The target is the HRDC domain of the chicken RecQ-like DNA helicase BLM.

Target sequence: EEMVKKCLGELTDTCKTLGKIFDVHYFNIFSTSTLKKIAETLSSDAEVLLQIDGVTEDKLEKYGAEIIKVMDKYSEWTTPE

Starting antibody Fv, numbered sequentially along each chain: VH: QVQLVQSGAEVKKPGASVKVSCKASGYTFTSFEMHWVRQAPGQGLEWMGYIDPKDDYTKYNEKFRGKATMTSDTSASTAYMELSSLRSDDTAVYYCARDHEDYFGIAYWGQGTTVTVSS VL: DIVMTQSPSTLSASVGDRVTITCKASQDIEGLLAWYQQKPGKAPKLLISDGTTLQSGVPSRFSGSGSGTEFTLTISSLQPDDFATYFCQQGYGFPTTFGQGTKLEIK

Here is the predicted structure of the unmutated complex.
């Protein structure tokens, strides 16, 4: 829960940075609704992420490297309990 | 409970400046961009730009670059927009506005500030 | 700039009518479209986000549809409270732009 919240904050910051680079508002990258779903997976697996409404192959090709970097941090912190 | 309260109406002469304020409450001010939108009498809506209070980053609609200056004061949870070198065609209602939390759309609007420029 | 063209500019209708307003974008906007209602002297009110998502507190007679470059706002059975001006807005590119508005008037 706190891990998901922290992940969402980093994803949002990443999308803001990408938006400045590509000269678009960060909702153009991924909306906050989509980012919440991404964070909730706690997974960096592209096949898992592609199941999320709003995550397309085109967007993962364009932005996915930076998104996956964030998700890699949070998928490593996940433990079986 | 999100609320945006703007400063009152202004009547100015051509060539003057005006600074409109927008005090935010009910949310974390630094977590959301603040947009400014204008509406000339009987006309549609025009997006002027936004400021991100977290780092003071601004993005202007090029139409208003040099006319509008957007700033914020995070200690007061207040955004400002200054209009310089006012002309009669700057007469409009000016709104501050904040995005929806989850989806594209401007969910929260100030009440608007009428700026009238007349000689 | 992405141009948003609304049609019609003015629409006359009676209570109970089904009303459709169209918004066309000059390029694909990937569903990043919002619809607003505005009454005289008031700030715009967000009705629909992301082309189709109905906002909390907005009556279910309002719906949004469309994709790519063409989007539609539908009021299934017009009520007296619905006479207002309607705007679309794209959020895909900067500057974000609004359509010119559709004034919905009582016939």
């Amino acid at each position: 829960e706190e891990m998901v919240k922290k992940c969402l904050g980093e994803l949002t910051d990443t999308c803001k940075t990408l938006g400045k680079i590509f000269d678009v508002h960060y909702f153009n990258i991924f909306s906050t609704s989509t980012l919440k779903k991404i964070a909730e997976t706690l997974s960096s697996d592209a096949e898992v992420l592609l199941q999320i409404d709003g995550v397309t192959e085109d967007k993962l090709e364009k932005y996915g490297a930076e998104i996956i970097k964030v998700m890699d941090k949070y998928s490593e912190w996940t433990t079986p309990e | 409970q999100v609320q945006l309260v703007q400063s009152g109406a202004e009547v100015k002469k051509p060539g003057a400046s005006v600074k409109v304020s927008c005090k935010a409450s009910g949310y974390t001010f630094t977590s959301f961009e603040m947009h400014w939108v204008r509406q000339a009498p009987g006309q549609g809506l025009e997006w002027m730009g936004y400021i991100d209070p977290k780092d003071d980053y601004t993005k202007y609609n090029e139409k208003f670059r040099g006319k509008a200056t957007m700033t914020s004061d995070t200690s007061a949870s207040t955004a400002y927009m200054e209009l310089s070198s006012l002309r009669s065609d700057d007469t409009a209602v000016y709104y501050c506005a904040r995005d929806h939390e989850d989806y594209f759309g401007i969910a929260y609007w100030g009440q608007g500030t009428t700026v009238t420029v007349s000689s | 700039d992405i141009v948003m063209t609304q049609s019609p500019s003015t629409l006359s209708a009676s209570v109970g009518d089904r009303v459709t307003i169209t918004c066309k974008a000059s390029q694909d906007i990937e569903g990043l479209l919002a619809w607003y209602q505005q009454k005289p002297g008031k700030a715009p009110k967000l009705l629909i986000s992301d082309g189709t998502t109905l906002q909390s507190g907005v009556p279910s007679r309002f719906s949004g549809s469309g994709s790519g470059t063409e989007f539609t706002l539908t009021i299934s059975s017009l009520q007296p409270d619905d006479f207002a001006t309607y705007f679309c807005q794209q959020g895909y590119g900067f500057p974000t732009t609004f359509g010119q508005g559709t004034k919905l008037e009582i016939k």

All structures and outcomes described here are computed predictions, untested by experiment.

When heavy E33V + D55W + F104W is applied, predicted binding stays about the same. Heavy Trp55 lies against target Asp13, Lys16, Thr17 and Lys20, but gives up a salt bridge to Lys20. Heavy Val33 loses the hydrogen bond to target His25, and the ring at heavy 104 shifts from target Phe27 to His25. New packing may offset lost polar bonds. The starting design is retained.

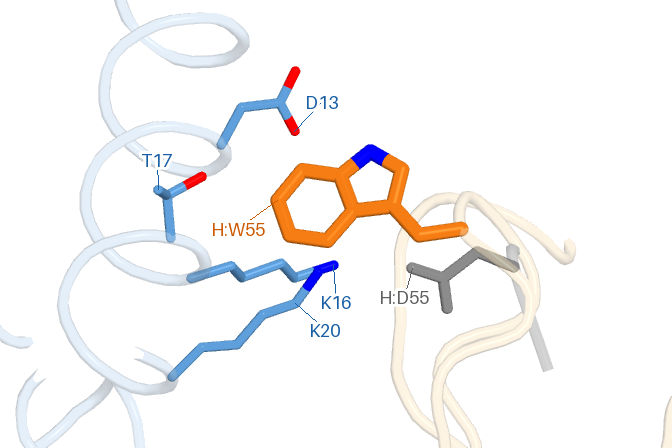
Heavy D55W beside target Asp13, Lys16, Thr17 and Lys20, with the old side chain gray, the new one orange and target residues blue. In every panel, a dashed line is a polar contact in that particular model; the text follows the consensus of the predictions, so the two can differ.

Judged against the starting design, heavy E33Y + E101F + D102W confers greatly improved predicted binding. Heavy Tyr33 trades a hydrogen bond for broader packing against target Lys16, His25 and Tyr26, while heavy Asp99 takes over bonding to His25. Heavy Phe101 rests on target Thr32, which glutamate only grazed, and bonds to it through the backbone. Heavy Trp102 exchanges a salt bridge to target Lys36 for packing across Thr32, Ser33 and Lys36, with main-chain hydrogen bonds to Thr32 and Ser33. Aromatic surface seems to suit these patches, though no single replacement can be credited. All three are carried forward.

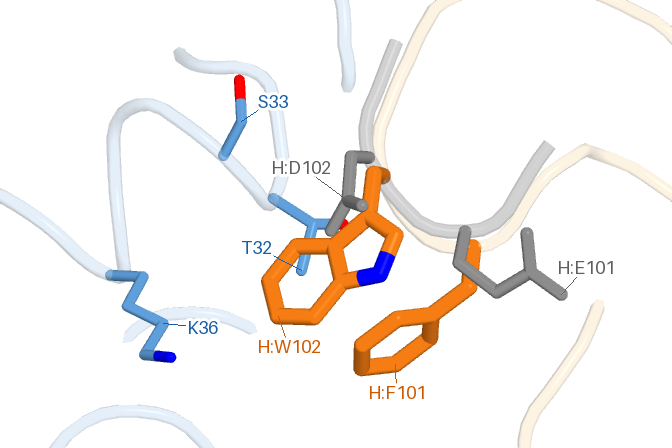
Heavy E101F + D102W with target Thr32, Ser33 and Lys36.

Incorporating heavy Y103M is expected to reduce affinity sharply. Heavy Tyr103 lies against target Ser33, whereas with methionine the antibody has no reliable placement. Since this is the only change, the flat, polar-tipped ring probably provides support that a flexible chain cannot.

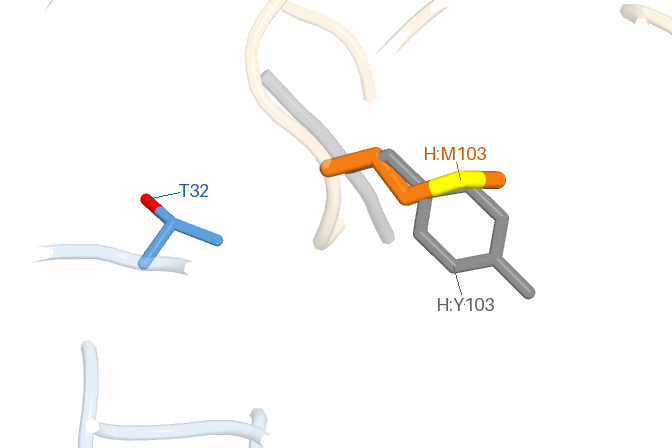
Heavy Y103M near target Thr32, with the old binder superimposed on the new pose.

With heavy H100S and light G31K + T53K + F94Y, the candidate is predicted to slightly outperform the best design so far. Light Tyr94 keeps the ring's contact with target Asp23, Val24 and His25 and adds a hydrogen bond to the His25 backbone. Neither new lysine steadily engages the target, and heavy 100 still only brushes target Phe27. Heavy Tyr103 also gains a hydrogen bond to target Ser33. The hydroxyl of light Tyr94 is a plausible contributor, but is not tested alone. All four replacements are kept.

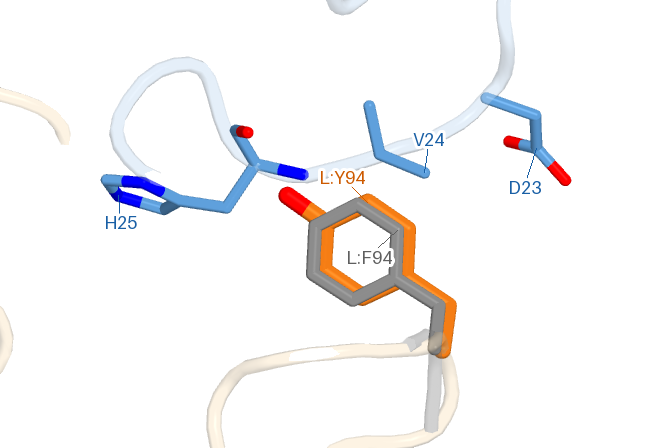
Light F94Y with target Asp23, Val24 and His25.

When heavy S31D + F101E + Y103K is applied, modelled binding weakens greatly. Beforehand, heavy Ser31 bonds through its backbone to target Lys16, and the two rings cover target Thr32 and Ser33. Afterward the pose is too uncertain to read. Charged side chains may be poor substitutes for those rings.

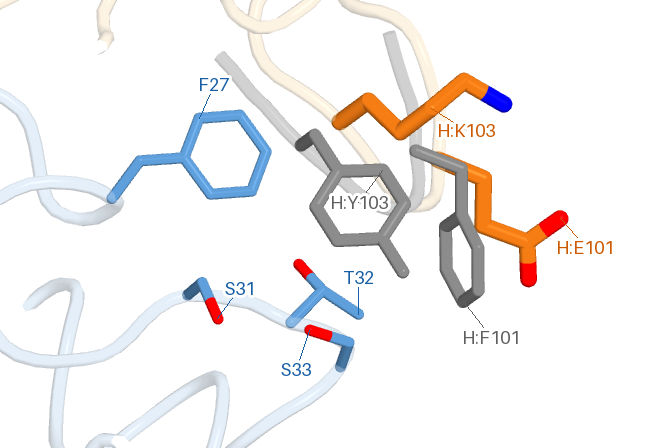
Heavy F101E + Y103K with target Phe27, Ser31, Thr32 and Ser33.

Judged against the best design so far, heavy F104W confers improved predicted binding. Phenylalanine rests on target Phe27, while tryptophan spans both Phe27 and His25, suggesting that the larger ring fills this aromatic site more fully. The same replacement is part of the neutral first candidate, where its neighbours differ and it meets only His25. This time it is carried forward.

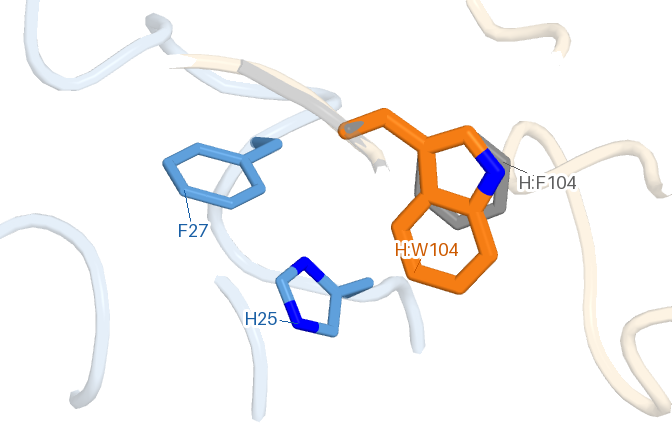
Heavy F104W with target His25 and Phe27.

Incorporating heavy F101H is expected to leave affinity about the same. Histidine loses the packing against target Thr32 but preserves the backbone hydrogen bond, so that packing appears dispensable. Heavy Phe101 stays.

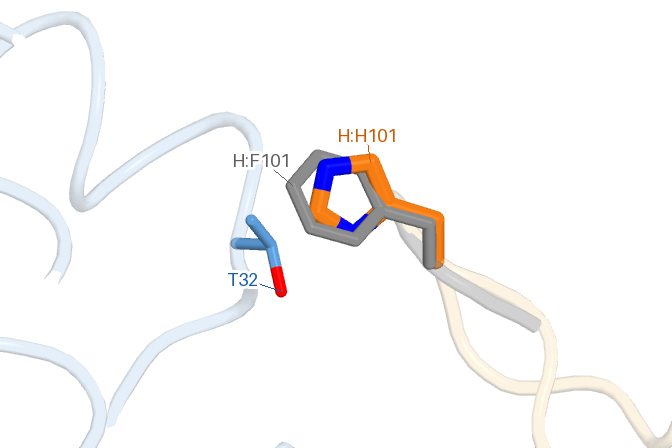
Heavy F101H with target Thr32.

With heavy H35S + Y57W + W102H and light D50S, the candidate is predicted to fall far short of the best design so far. Heavy His35 and light Asp50 have only marginal target contact to lose, but heavy Tyr57 lies along target Lys20 and heavy Trp102 covers target Thr32, Ser33 and Lys36. No dependable pose emerges, so the smaller ring at 102 is only one possible cause.

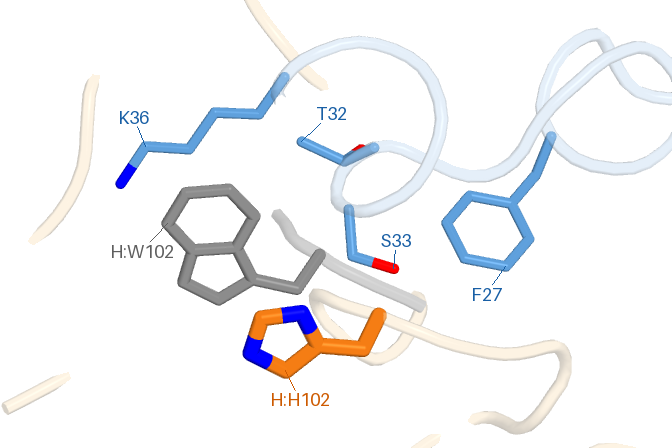
Heavy W102H with target Phe27, Thr32, Ser33 and Lys36.

When heavy W102E + Y103R + W104F is applied, computed binding weakens markedly. Heavy Glu102 forms a salt bridge to target Lys36 but lacks tryptophan's packing and main-chain bonds. Heavy Arg103 leaves target Ser33, and both it and heavy Phe104 merely skim target Phe27. An exposed ion pair, competing with water, apparently cannot repay the loss of so much fitted surface.

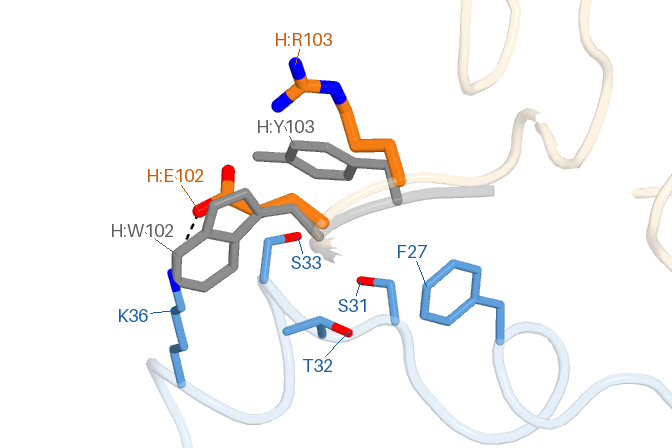
Heavy W102E + Y103R with target Phe27, Ser31, Thr32, Ser33 and Lys36.

Against the best design so far, heavy D52Q + W102Y + W104V confers greatly diminished predicted binding. It removes the charge that pairs heavy Asp52 with target Lys20, and shrinks the side chains covering the target's Thr32 helix and its His25 and Phe27 rings. The new contacts cannot be assigned with confidence, and any of these changes could contribute.

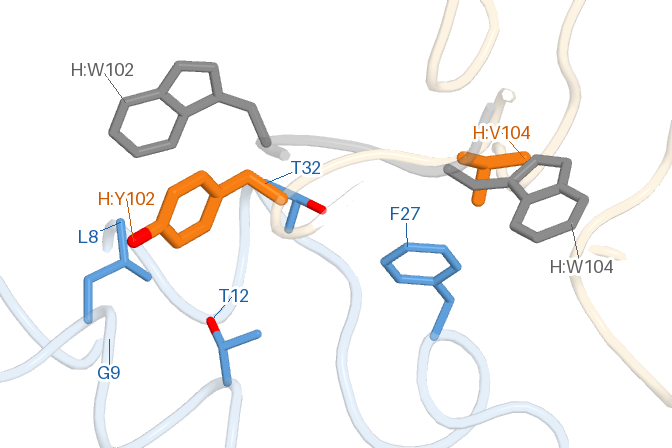
Heavy W102Y + W104V near target Leu8, Gly9, Thr12, Phe27 and Thr32, with the old binder superimposed on the new pose.

Incorporating heavy F101Q + W102S and light Y94Q is expected to reduce affinity. Heavy Gln101 and Ser102 keep backbone bonds to target Thr32 and Ser33 respectively, but their packing disappears, as does the hydrogen bond from heavy Tyr103. Light Gln94 retains most of tyrosine's contacts and hydrogen-bonds to target Asp23. Given the tolerance for histidine at heavy 101, losing heavy Trp102 is a likely cost.

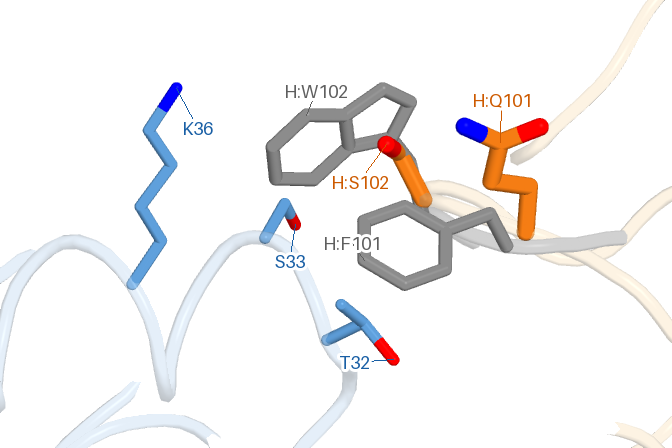
Heavy F101Q + W102S with target Thr32, Ser33 and Lys36.

With light K31L, the candidate is predicted to perform like the best design so far. Neither side chain makes lasting contact with the target, which probably explains the indifference to charge. Light Lys31 stays.

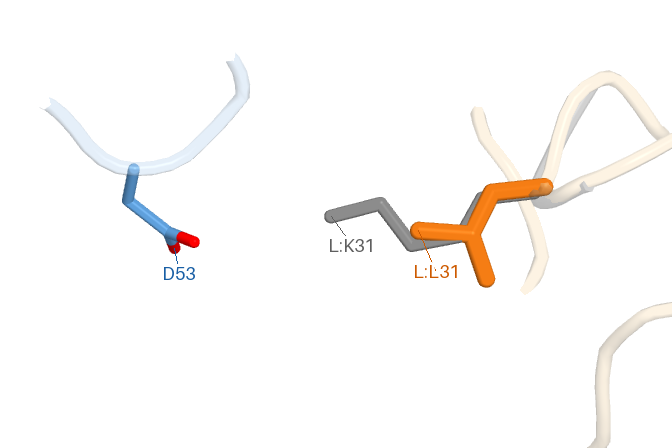
Light K31L with target Asp53.

When heavy Y33W + Y57E and light L32F are applied, modelled binding weakens greatly. Heavy Trp33 extends its packing to target Lys20, heavy Glu57 adds a salt bridge to that lysine, and light Phe32 still meets target Phe27 and Asn28. These local contacts do not explain the decline. The cost may lie elsewhere: heavy Asp52 and Asp99 lose packing against target Lys20 and His25, and light Glu30 loses its salt bridge to target Lys59.

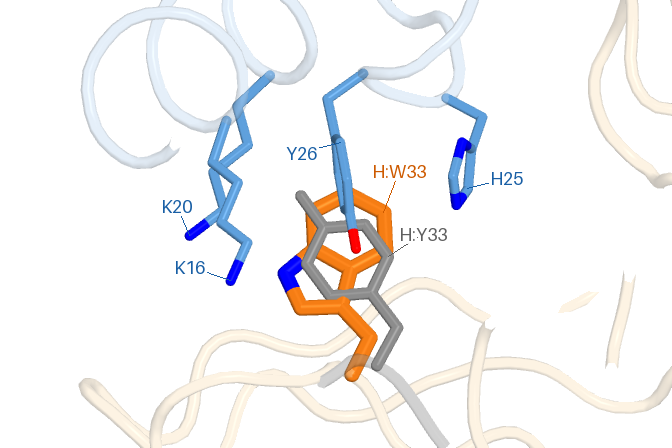
Heavy Y33W with target Lys16, Lys20, His25 and Tyr26.

Judged against the best design so far, heavy D52Q + K59H with light G91D + Y92Q confers much poorer predicted binding. Heavy Gln52 loses the salt bridge to target Lys20, and heavy His59 reduces the one with target Asp23 to a hydrogen bond. Heavy Lys54 also loses its pairing with target Asp13. Light Asp91 and Gln92 add hydrogen bonds to target Asn28, but these seem not to compensate for the lost ion pairs and tyrosine packing.

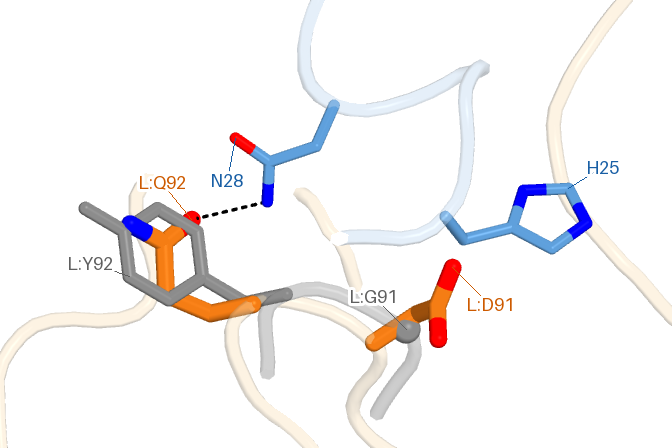
Light G91D + Y92Q with target His25 and Asn28.

Incorporating heavy D52S + W102S + Y103L is expected to reduce affinity steeply. The acid facing target Lys20 disappears along with the rings around target Ser33, and no trustworthy pose remains. This agrees with earlier losses involving these positions, without separating their effects.

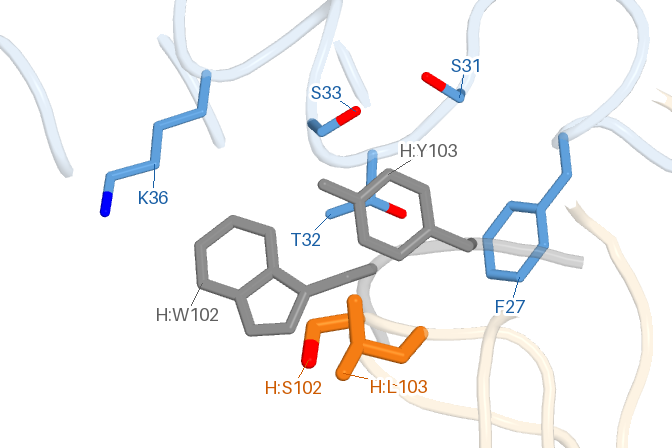
Heavy W102S + Y103L with target Phe27, Ser31, Thr32, Ser33 and Lys36.

With heavy Y33F + W104F and light G93I, the candidate is predicted to underperform the best design so far. Heavy Phe33 gains target Lys20 but leaves His25, while heavy Phe104 still reaches target His25 and Phe27 with a smaller ring. Light Ile93 adds little contact, and neighbouring light Tyr94 loses its bond to the target's His25 backbone. A looser fit around that histidine may be responsible.

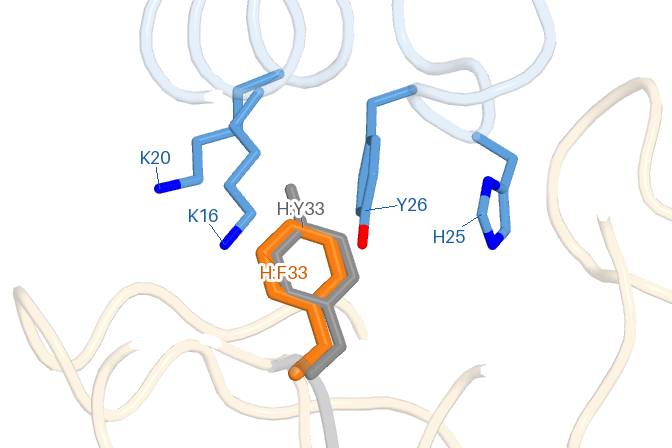
Heavy Y33F with target Lys16, Lys20, His25 and Tyr26.

The best design overall carries heavy E33Y + H100S + E101F + D102W + F104W and light G31K + T53K + F94Y. Its interface is confidently modelled, and it is predicted to bind far better than the start.

Final sequence: VH: QVQLVQSGAEVKKPGASVKVSCKASGYTFTSFYMHWVRQAPGQGLEWMGYIDPKDDYTKYNEKFRGKATMTSDTSASTAYMELSSLRSDDTAVYYCARDSFWYWGIAYWGQGTTVTVSS VL: DIVMTQSPSTLSASVGDRVTITCKASQDIEKLLAWYQQKPGKAPKLLISDGTKLQSGVPSRFSGSGSGTEFTLTISSLQPDDFATYFCQQGYGYPTTFGQGTKLEIK

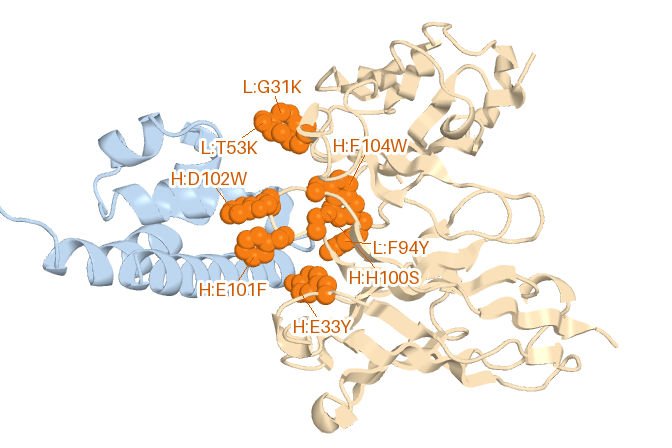
The whole final complex, with the target pale blue, the binder pale orange and side chains that differ from the start as orange spheres.

The predictions favor an aromatic core flanked by complementary charges. Heavy Trp102 and Tyr103 cover the target helix bearing Thr32, Ser33 and Lys36, combining packing with hydrogen bonds. Heavy Tyr33, Asp99 and Trp104 and light Tyr94 surround target His25. Heavy Trp104 also reaches target Phe27, and light Leu32 and Tyr92 extend the contact to target Asn28. Single replacements support heavy Tyr103 and Trp104 most directly; the other preferences rest on combined changes.

Around this core, the favored design pairs heavy Asp52 and Asp55 with target Lys20, heavy Lys54 with target Asp13, heavy Lys59 with target Asp23, and light Glu30 with target Lys59. Heavy 101 accepts histidine, and light 31 accepts leucine. The predictions argue against smaller or charged side chains at heavy 102, non-aromatic ones at heavy 103, neutralizing heavy Asp52, and adding bulk that gains local contact at the expense of its neighbours.